# A nanobody against an archaeal response regulatory domain

The starting design is a 124-residue nanobody that sits against a largely helical face of its target, holding it with CDR3, CDR2 and part of the framework. The target is a response regulatory domain-containing protein from a Candidatus Lokiarchaeota archaeon. All structures here are predicted, and all binding outcomes are computed from them, not measured.

Target sequence: MVSIFIVEDDLSLQKLYEMMISTFGFKVVGKANNGKEAIEMYNALNNKPNVILMDHRMPVQNGLDTALILLKLKKPPKIIFTSADISIRSRALAIGGLTFLEKPFTVRALHNEIIKALAKS

Starting nanobody: QVQLQESGGGLVQAGGSLKLSCTASGLTLSNYIMGWFRQIARKKREFVASILGSGGGTNYLDSVKGRFIISRDDAKNTLYLQMNSLKPEDTAVYYCAAIDADTVMFGNDNFAYWGQGTQVTVSS

Computed backbone of the complex, before any changes:
Amino acid sequence: MVSIFIVEDDLSLQKLYEMMISTFGFKVVGKANNGKEAIEMYNALNNKPNVILMDHRMPVQNGLDTALILLKLKKPPKIIFTSADISIRSRALAIGGLTFLEKPFTVRALHNEIIKALAKS
Amino acid sequence: QVQLQESGGGLVQAGGSLKLSCTASGLTLSNYIMGWFRQIARKKREFVASILGSGGGTNYLDSVKGRFIISRDDAKNTLYLQMNSLKPEDTAVYYCAAIDADTVMFGNDNFAYWGQGTQVTVSS
Repeated sequence: MVSIFIVEDDLSLQKLYEMMISTFGFKVVGKANNGKEAIEMYNALNNKPNVILMDHRMPVQNGLDTALILLKLKKPPKIIFTSADISIRSRALAIGGLTFLEKPFTVRALHNEIIKALAKS
Repeated sequence: QVQLQESGGGLVQAGGSLKLSCTASGLTLSNYIMGWFRQIARKKREFVASILGSGGGTNYLDSVKGRFIISRDDAKNTLYLQMNSLKPEDTAVYYCAAIDADTVMFGNDNFAYWGQGTQVTVSS
């Protein structure tokens, strides 16, 4: 079963992501409200998620800084960035993010990017 | 002017079966991701089953796999949930949902049309 880890500080959007991901037939294995919590939770997971949805503008630690840490791991995760801030797109991809979804984006766009991320093994 | 109307709920003994229906007006079911969700009292609404658009697959909550079957009848514009081997923990209000994958956007407020819900009560 495909497993997704959500990193998003807007709780309403986080719930919507979880609901839609479940509807796609995927499993949400973790939800973090900021980058620091995301790293702590990721490291504590026995089975690492297939994909991380990574918001950028979050309190405590933003998405780019969080992804830099995670992408330097021995087995780095697959990261899909989500942000309303298009100015970070080039940096997000340059550090190793698989793709960037500009908010607002459709339910179909999210589904397609998850499927594409899974195919890039 | 989209409306989803659930029916078929009721009281049933554990081990029994019910078939829920959701009839749509103002939309064509095959153009939507259709789902059933349930709300157990004072808990969050949880995903139960989905059927993706025309030719799409079905998905189920792990605890209902093998017991519940989602289906649709496009000619009647009606979504179904066949619920077999019912357990007391299946007691909930069941909601039908229609999700337009091409117009619902993350970062906005709305994601689905919802029905009014139908109560399912499973007695031990």

Numbering runs sequentially along each chain and follows no antibody scheme.

In CDR3, binder F106 lies in a hydrophobic patch that includes target L16, Y17, M20, F105 and V107. Binder I99 and F111 also rest on target M20, and binder D102 forms a salt bridge with target R108. From CDR2, S50 and N59 hydrogen-bond to the backbone of target T23, while framework residues F37, F47 and W114 cover target M19, S22 and T23. Each step changes the working design, the best found so far, and is judged against it.

## The R108 edge and the T23 patch

Step 1 swaps A to L at position 101, which is predicted to make the nanobody a much tighter binder. Like the alanine, binder L101 makes backbone hydrogen bonds with target V107 and R108, though it packs only against R108. Binder T103 gains a backbone bond to target V107, and binder D62 a salt bridge to target K27, while W114 leaves target M19. Leucine suits the aliphatic stem of an arginine, but the gain may owe as much to the loop resettling. L101 is carried forward.

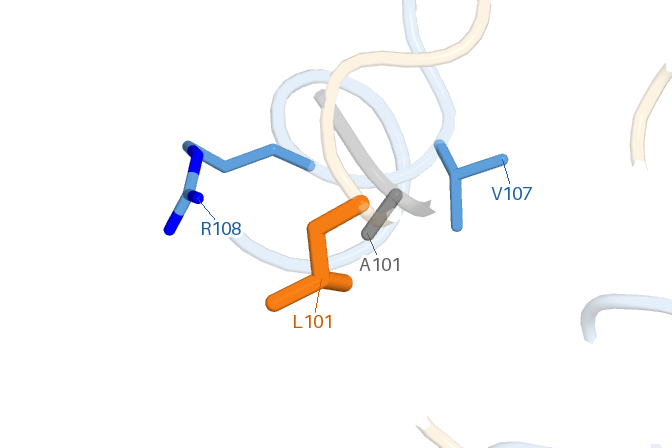
A to L at position 101 beside target V107 and R108, with the old side chain gray, the new one orange and target residues blue. Throughout, dashed lines are the polar contacts of just the one model drawn; only those that persist from model to model count as bonds in the text.

Step 2 combines N to G at position 59 with G to R at position 107. Predicted affinity stays about level. Binder G59 gives up the hydrogen bond to target T23, while binder R107 reaches target D10 and forms a salt bridge. A loss and a gain may cancel, or both may matter little. Neither swap is kept.

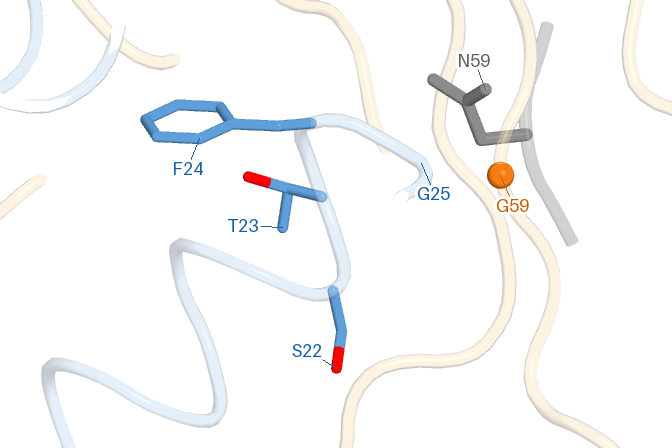
N to G at position 59, with target S22, T23, F24 and G25.

Step 3 introduces S to R at position 50 and L to R at position 101, and modelled binding is greatly weakened. The variant has no reliable docked position, so its contacts cannot be read. Arginine may crowd the space where binder S50 meets target T23, or be repelled by target R108 at binder position 101. The pair is dropped.

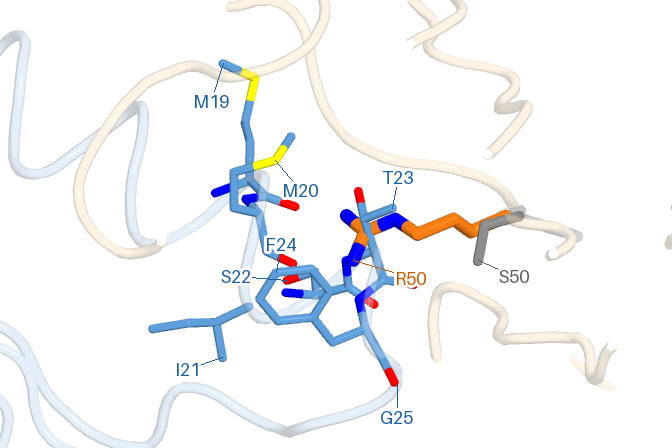
S to R at position 50, laid onto the earlier design's pose, with target residues M19 through G25.

Step 4 swaps I to L at position 99, and the complex is expected to form far less readily. Binder L99 still packs against target M20 and V107 and even adds T23 and F24, so the contacts do not explain the drop. Isoleucine branches closer to the backbone than leucine, and that shape may fit the base of CDR3 better. I99 stays.

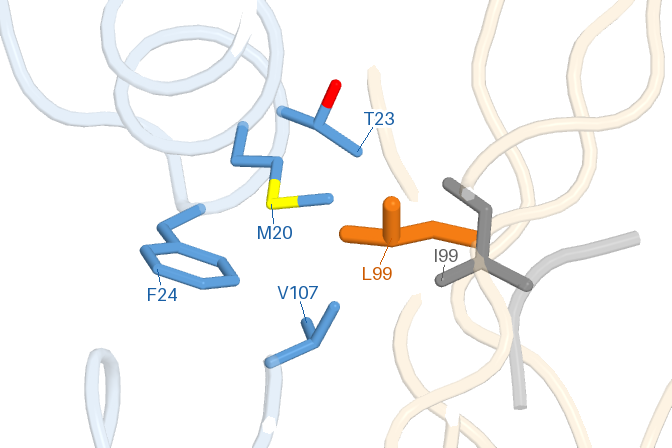
I to L at position 99, with target M20, T23, F24 and V107.

Step 5, N to R at position 59, gives a much looser binder in the prediction. Binder R59 remains against target G25 but loses the hydrogen bond to T23, and the salt bridge from binder D62 to target K27 disappears. The glycine variant lost the same hydrogen bond without an overall penalty, albeit alongside another swap, so arginine's bulk or its charge near target K27 is the likelier problem. N59 stays.

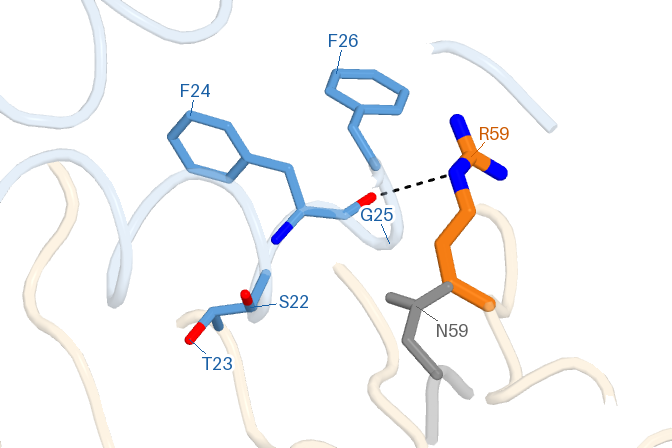
N to R at position 59, with target residues S22 through F26.

## The CDR3 tip and the CDR2 loop

Step 6 pairs V to E at position 104 with M to L at position 105, and predicted affinity rises. Going into this step, binder M105 already fills much of the patch that F106 held at the start. Leucine keeps the backbone bond to target F105 and the packing on L16, M20, F105 and V107, adding Y17 and T106 while losing L110. Binder E104 touches target F105 as well as P104. A branched hydrophobe plausibly suits the patch, and glutamate its edge, but their contributions cannot be separated. Both join the working design.

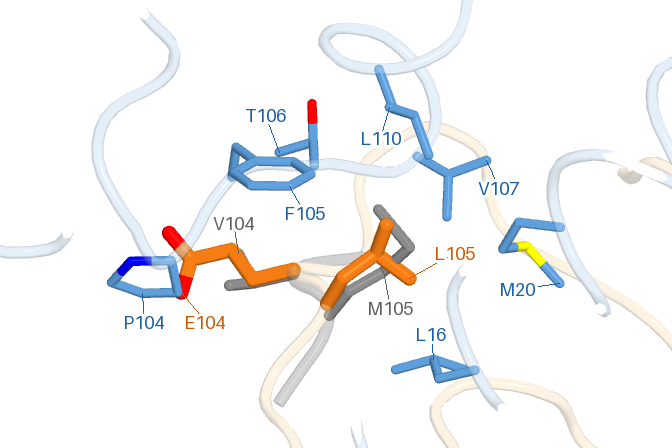
V to E at position 104 and M to L at position 105, with target L16, M20, P104 through V107, and L110.

Step 7 brings in L to Y at position 52 and D to E at position 102, and computed binding is weakened. Binder L52 only grazes target T23 and F24, and the tyrosine finds no lasting contact. Binder E102 preserves the salt bridge with target R108. These small differences do not account for the decline, and both swaps are discarded.

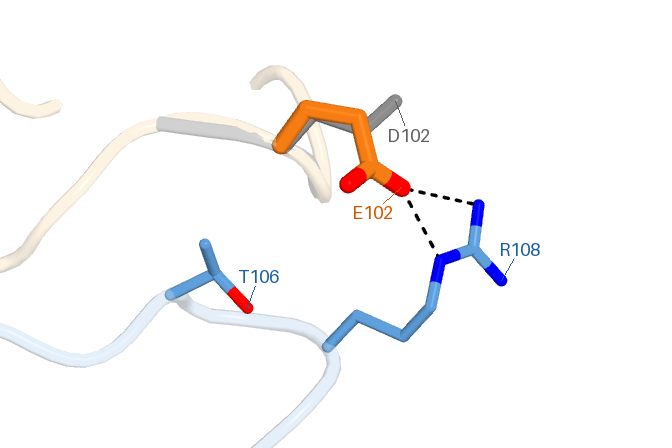
D to E at position 102, with target T106 and R108.

Step 8 makes G to L at position 53 and G to P at position 107, after which the complex is expected to form more readily. Binder position 53 has no lasting target contact either way. Binder P107 packs against target D10 and L13, where glycine only brushed the surface, and binder N108 gains a hydrogen bond to target S12. Binder L105 loses target T106. Proline may steady this turn, although an indirect effect of L53 cannot be excluded. Both are carried forward.

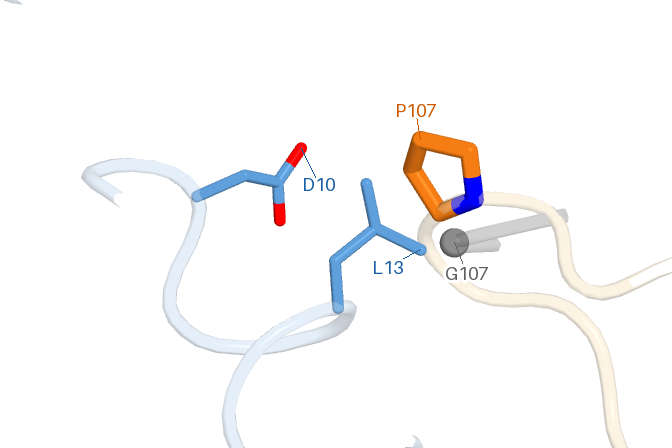
G to P at position 107, with target D10 and L13.

Step 9 tries L to Y at position 52 alone, which is predicted to make the binder looser. This time the tyrosine packs against target F24 and hydrogen-bonds to target H111, so the result runs against the contacts. Both variants carrying Y52 fare worse, suggesting that the ring is awkward to accommodate whether or not it finds a partner. L52 stays.

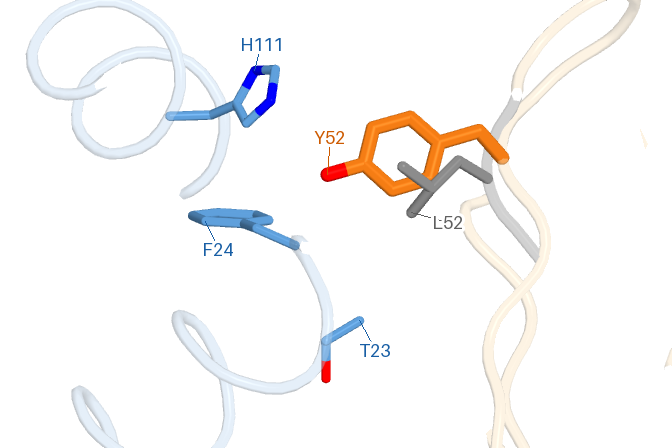
L to Y at position 52, with target T23, F24 and H111.

Step 10 combines T to I at position 103 with P to I at position 107, and modelled affinity falls. Binder I103 retains the backbone bond to target V107, but binder I107 leaves target D10 and L13 for P104. Binder I99 slips from target M20 and V107 toward T23, and binder N59 loses its hydrogen bond. The pair seems to disturb the seating of the nanobody well beyond the swapped sites, and it is dropped.

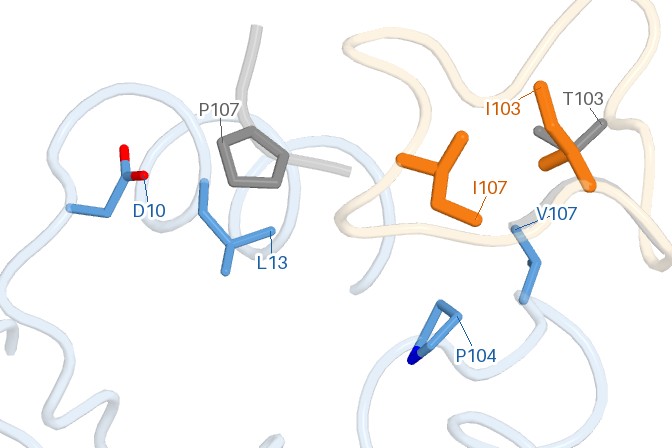
T to I at position 103 and P to I at position 107, with target D10, L13, P104 and V107.

Step 11 introduces E to T at position 104 and P to G at position 107, leaving predicted binding essentially unchanged. Binder T104 rests on target P104 as the glutamate does. Binder G107 gives up the packing on target D10 and L13, N108 loses its bond to target S12, and binder L105 trades target Y17 for T106. Unless threonine compensates, the proline's contacts count for less than step 8 might suggest. The working design keeps E104 and P107.

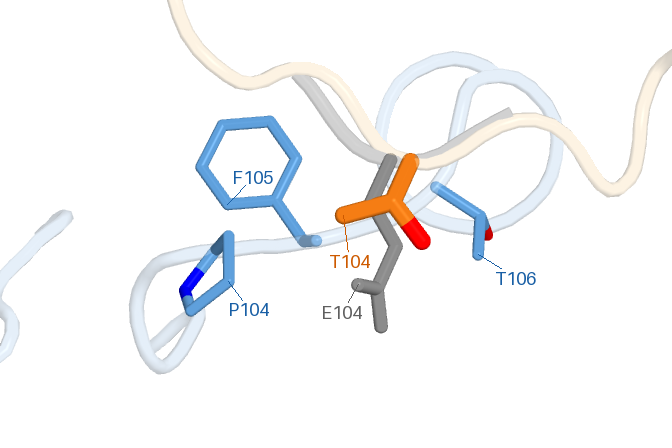
E to T at position 104, with target P104, F105 and T106.

Step 12 makes L to F at position 105 and D to P at position 109, and the complex is expected to form less readily. The binder's new phenylalanine keeps most of the hydrophobic patch but loses target V107, and binder P109 just brushes target L16. Binder P107 also loses target D10, and N108 its bond to target S12. Either a larger ring or a more constrained backbone could displace the loop. Neither is kept.

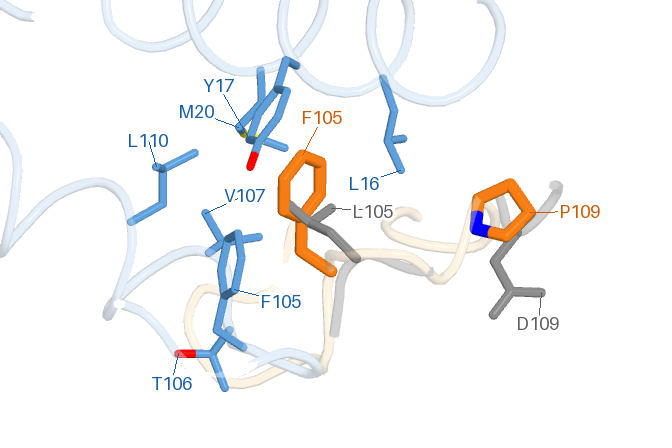
L to F at position 105 and D to P at position 109, with target L16, Y17, M20, F105, T106, V107 and L110.

Step 13, D to Q at position 102 with F to W at position 106, yields a looser binder in the model. Neutral glutamine cannot form the salt bridge to target R108 and hardly reaches it. Binder W106 spreads from target P104 onto L13 and K103, while binder P107 loses target D10. The missing charge pair is a plausible cause, though the tryptophan may contribute. D102 and F106 stay.

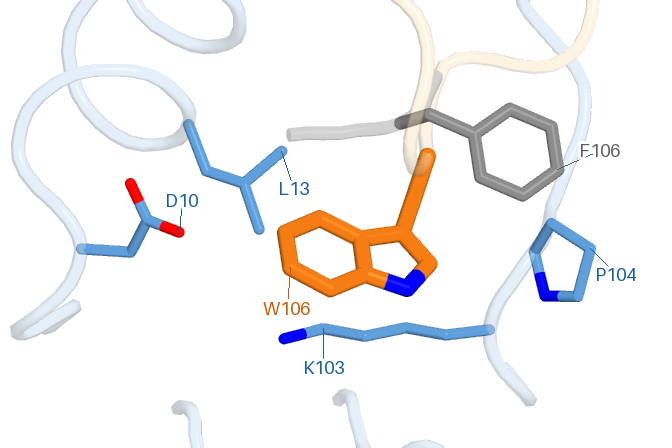
F to W at position 106, with target D10, L13, K103 and P104.

## The flanks of CDR3

Step 14 swaps D to S at position 100 and D to S at position 109, and predicted affinity rises. The serines only skim the target, S100 at V107 and S109 at L16. Binder L101 actually loses its backbone bond to target V107, and binder L105 and F106 lose their packing on target F105 and P104, respectively. The contacts offer no explanation, but removing unpaired charges near a hydrophobic surface may lower the cost of shedding water. Both serines are carried forward.

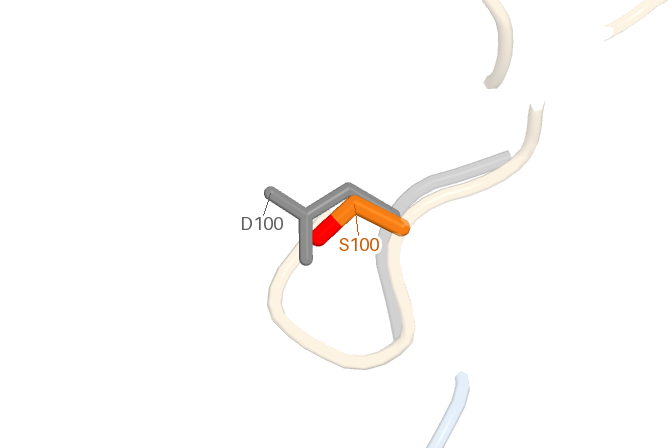
D to S at position 100, with no target residue close enough to be drawn.

Step 15 introduces L to Y at position 101 and F to Y at position 111, and computed binding is essentially unchanged. Binder Y101 keeps its hold on target R108, adds packing on V107 and H111, and hydrogen-bonds to H111. Binder Y111 stays on target L16 and M20 but loses M19, as do framework R45 and W114. Gains at one edge may offset losses at the other. The swaps are not kept.

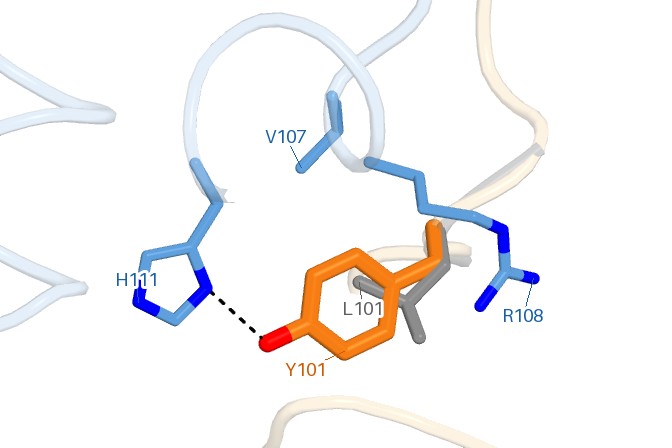
L to Y at position 101, with target V107, R108 and H111.

Step 16 makes I to Y at position 99 and N to L at position 108, and the complex is expected to form far less readily. No dependable binding arrangement emerges. Tyrosine may be too large for the space by target M20 and V107, and leucine may disturb the turn where binder N108 makes a backbone hydrogen bond with target S12. Both are discarded.

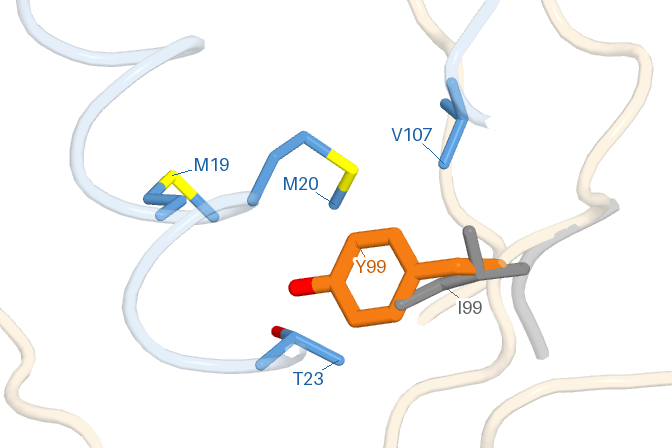
I to Y at position 99, with target M19, M20, T23 and V107.

Step 17 pairs I to L at position 99 with N to Y at position 108, giving a much looser predicted binder. Binder L99 leaves target M20 and V107 for T23. Binder Y108 loses the bond to target S12, and framework R45 comes off target M19. Leucine at 99 was damaging alone in step 4, so it may explain much of this loss, leaving the effect of Y108 uncertain. The pair is dropped.

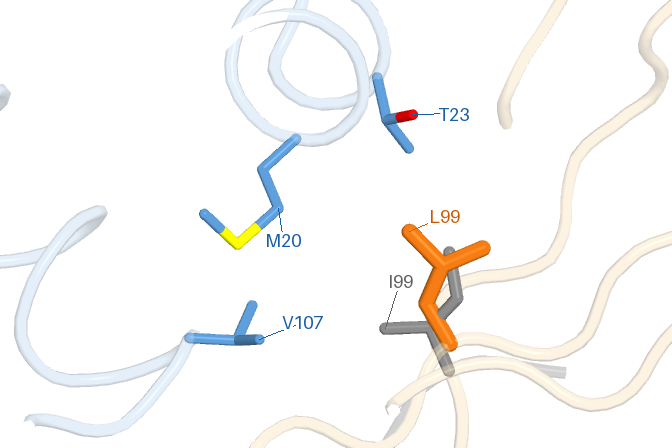
I to L at position 99, with target M20, T23 and V107.

## The whole interface

The best design is the one from step 14. It carries L53, S100, L101, E104, L105, P107 and S109, has a confidently modelled interface, and is predicted to bind far better than the start.

Final nanobody: QVQLQESGGGLVQAGGSLKLSCTASGLTLSNYIMGWFRQIARKKREFVASILLSGGGTNYLDSVKGRFIISRDDAKNTLYLQMNSLKPEDTAVYYCAAISLDTELFPNSNFAYWGQGTQVTVSS

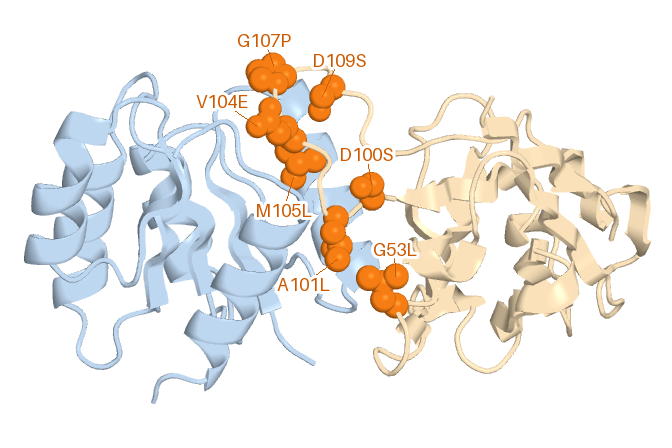
The whole final complex, with the target pale blue, the binder pale orange and the side chains that differ from the start as orange spheres.

The predictions favor a hydrophobic core over target L16, Y17, M19, M20 and V107, supplied by binder I99, L105, F111 and the framework. Shape appears to matter most at binder position 99, where every variant lacking isoleucine fares far worse. Beside the core, they favor leucine over alanine at binder 101, an acidic residue at 102 facing target R108, and a CDR3 backbone that pairs with target F105, V107 and R108.

At the rim, the predictions favor keeping small polar side chains at binder 50 and 59 against target T23. Serines at 100 and 109 are preferred to aspartates, on evidence from the pair together, and proline at 107 fits but appears replaceable. They argue against arginine at 59, tyrosine at 52, and arginines at 50 and 101 in combination. Extra contacts alone are a poor guide on this target, since several swaps add them and still lower predicted affinity.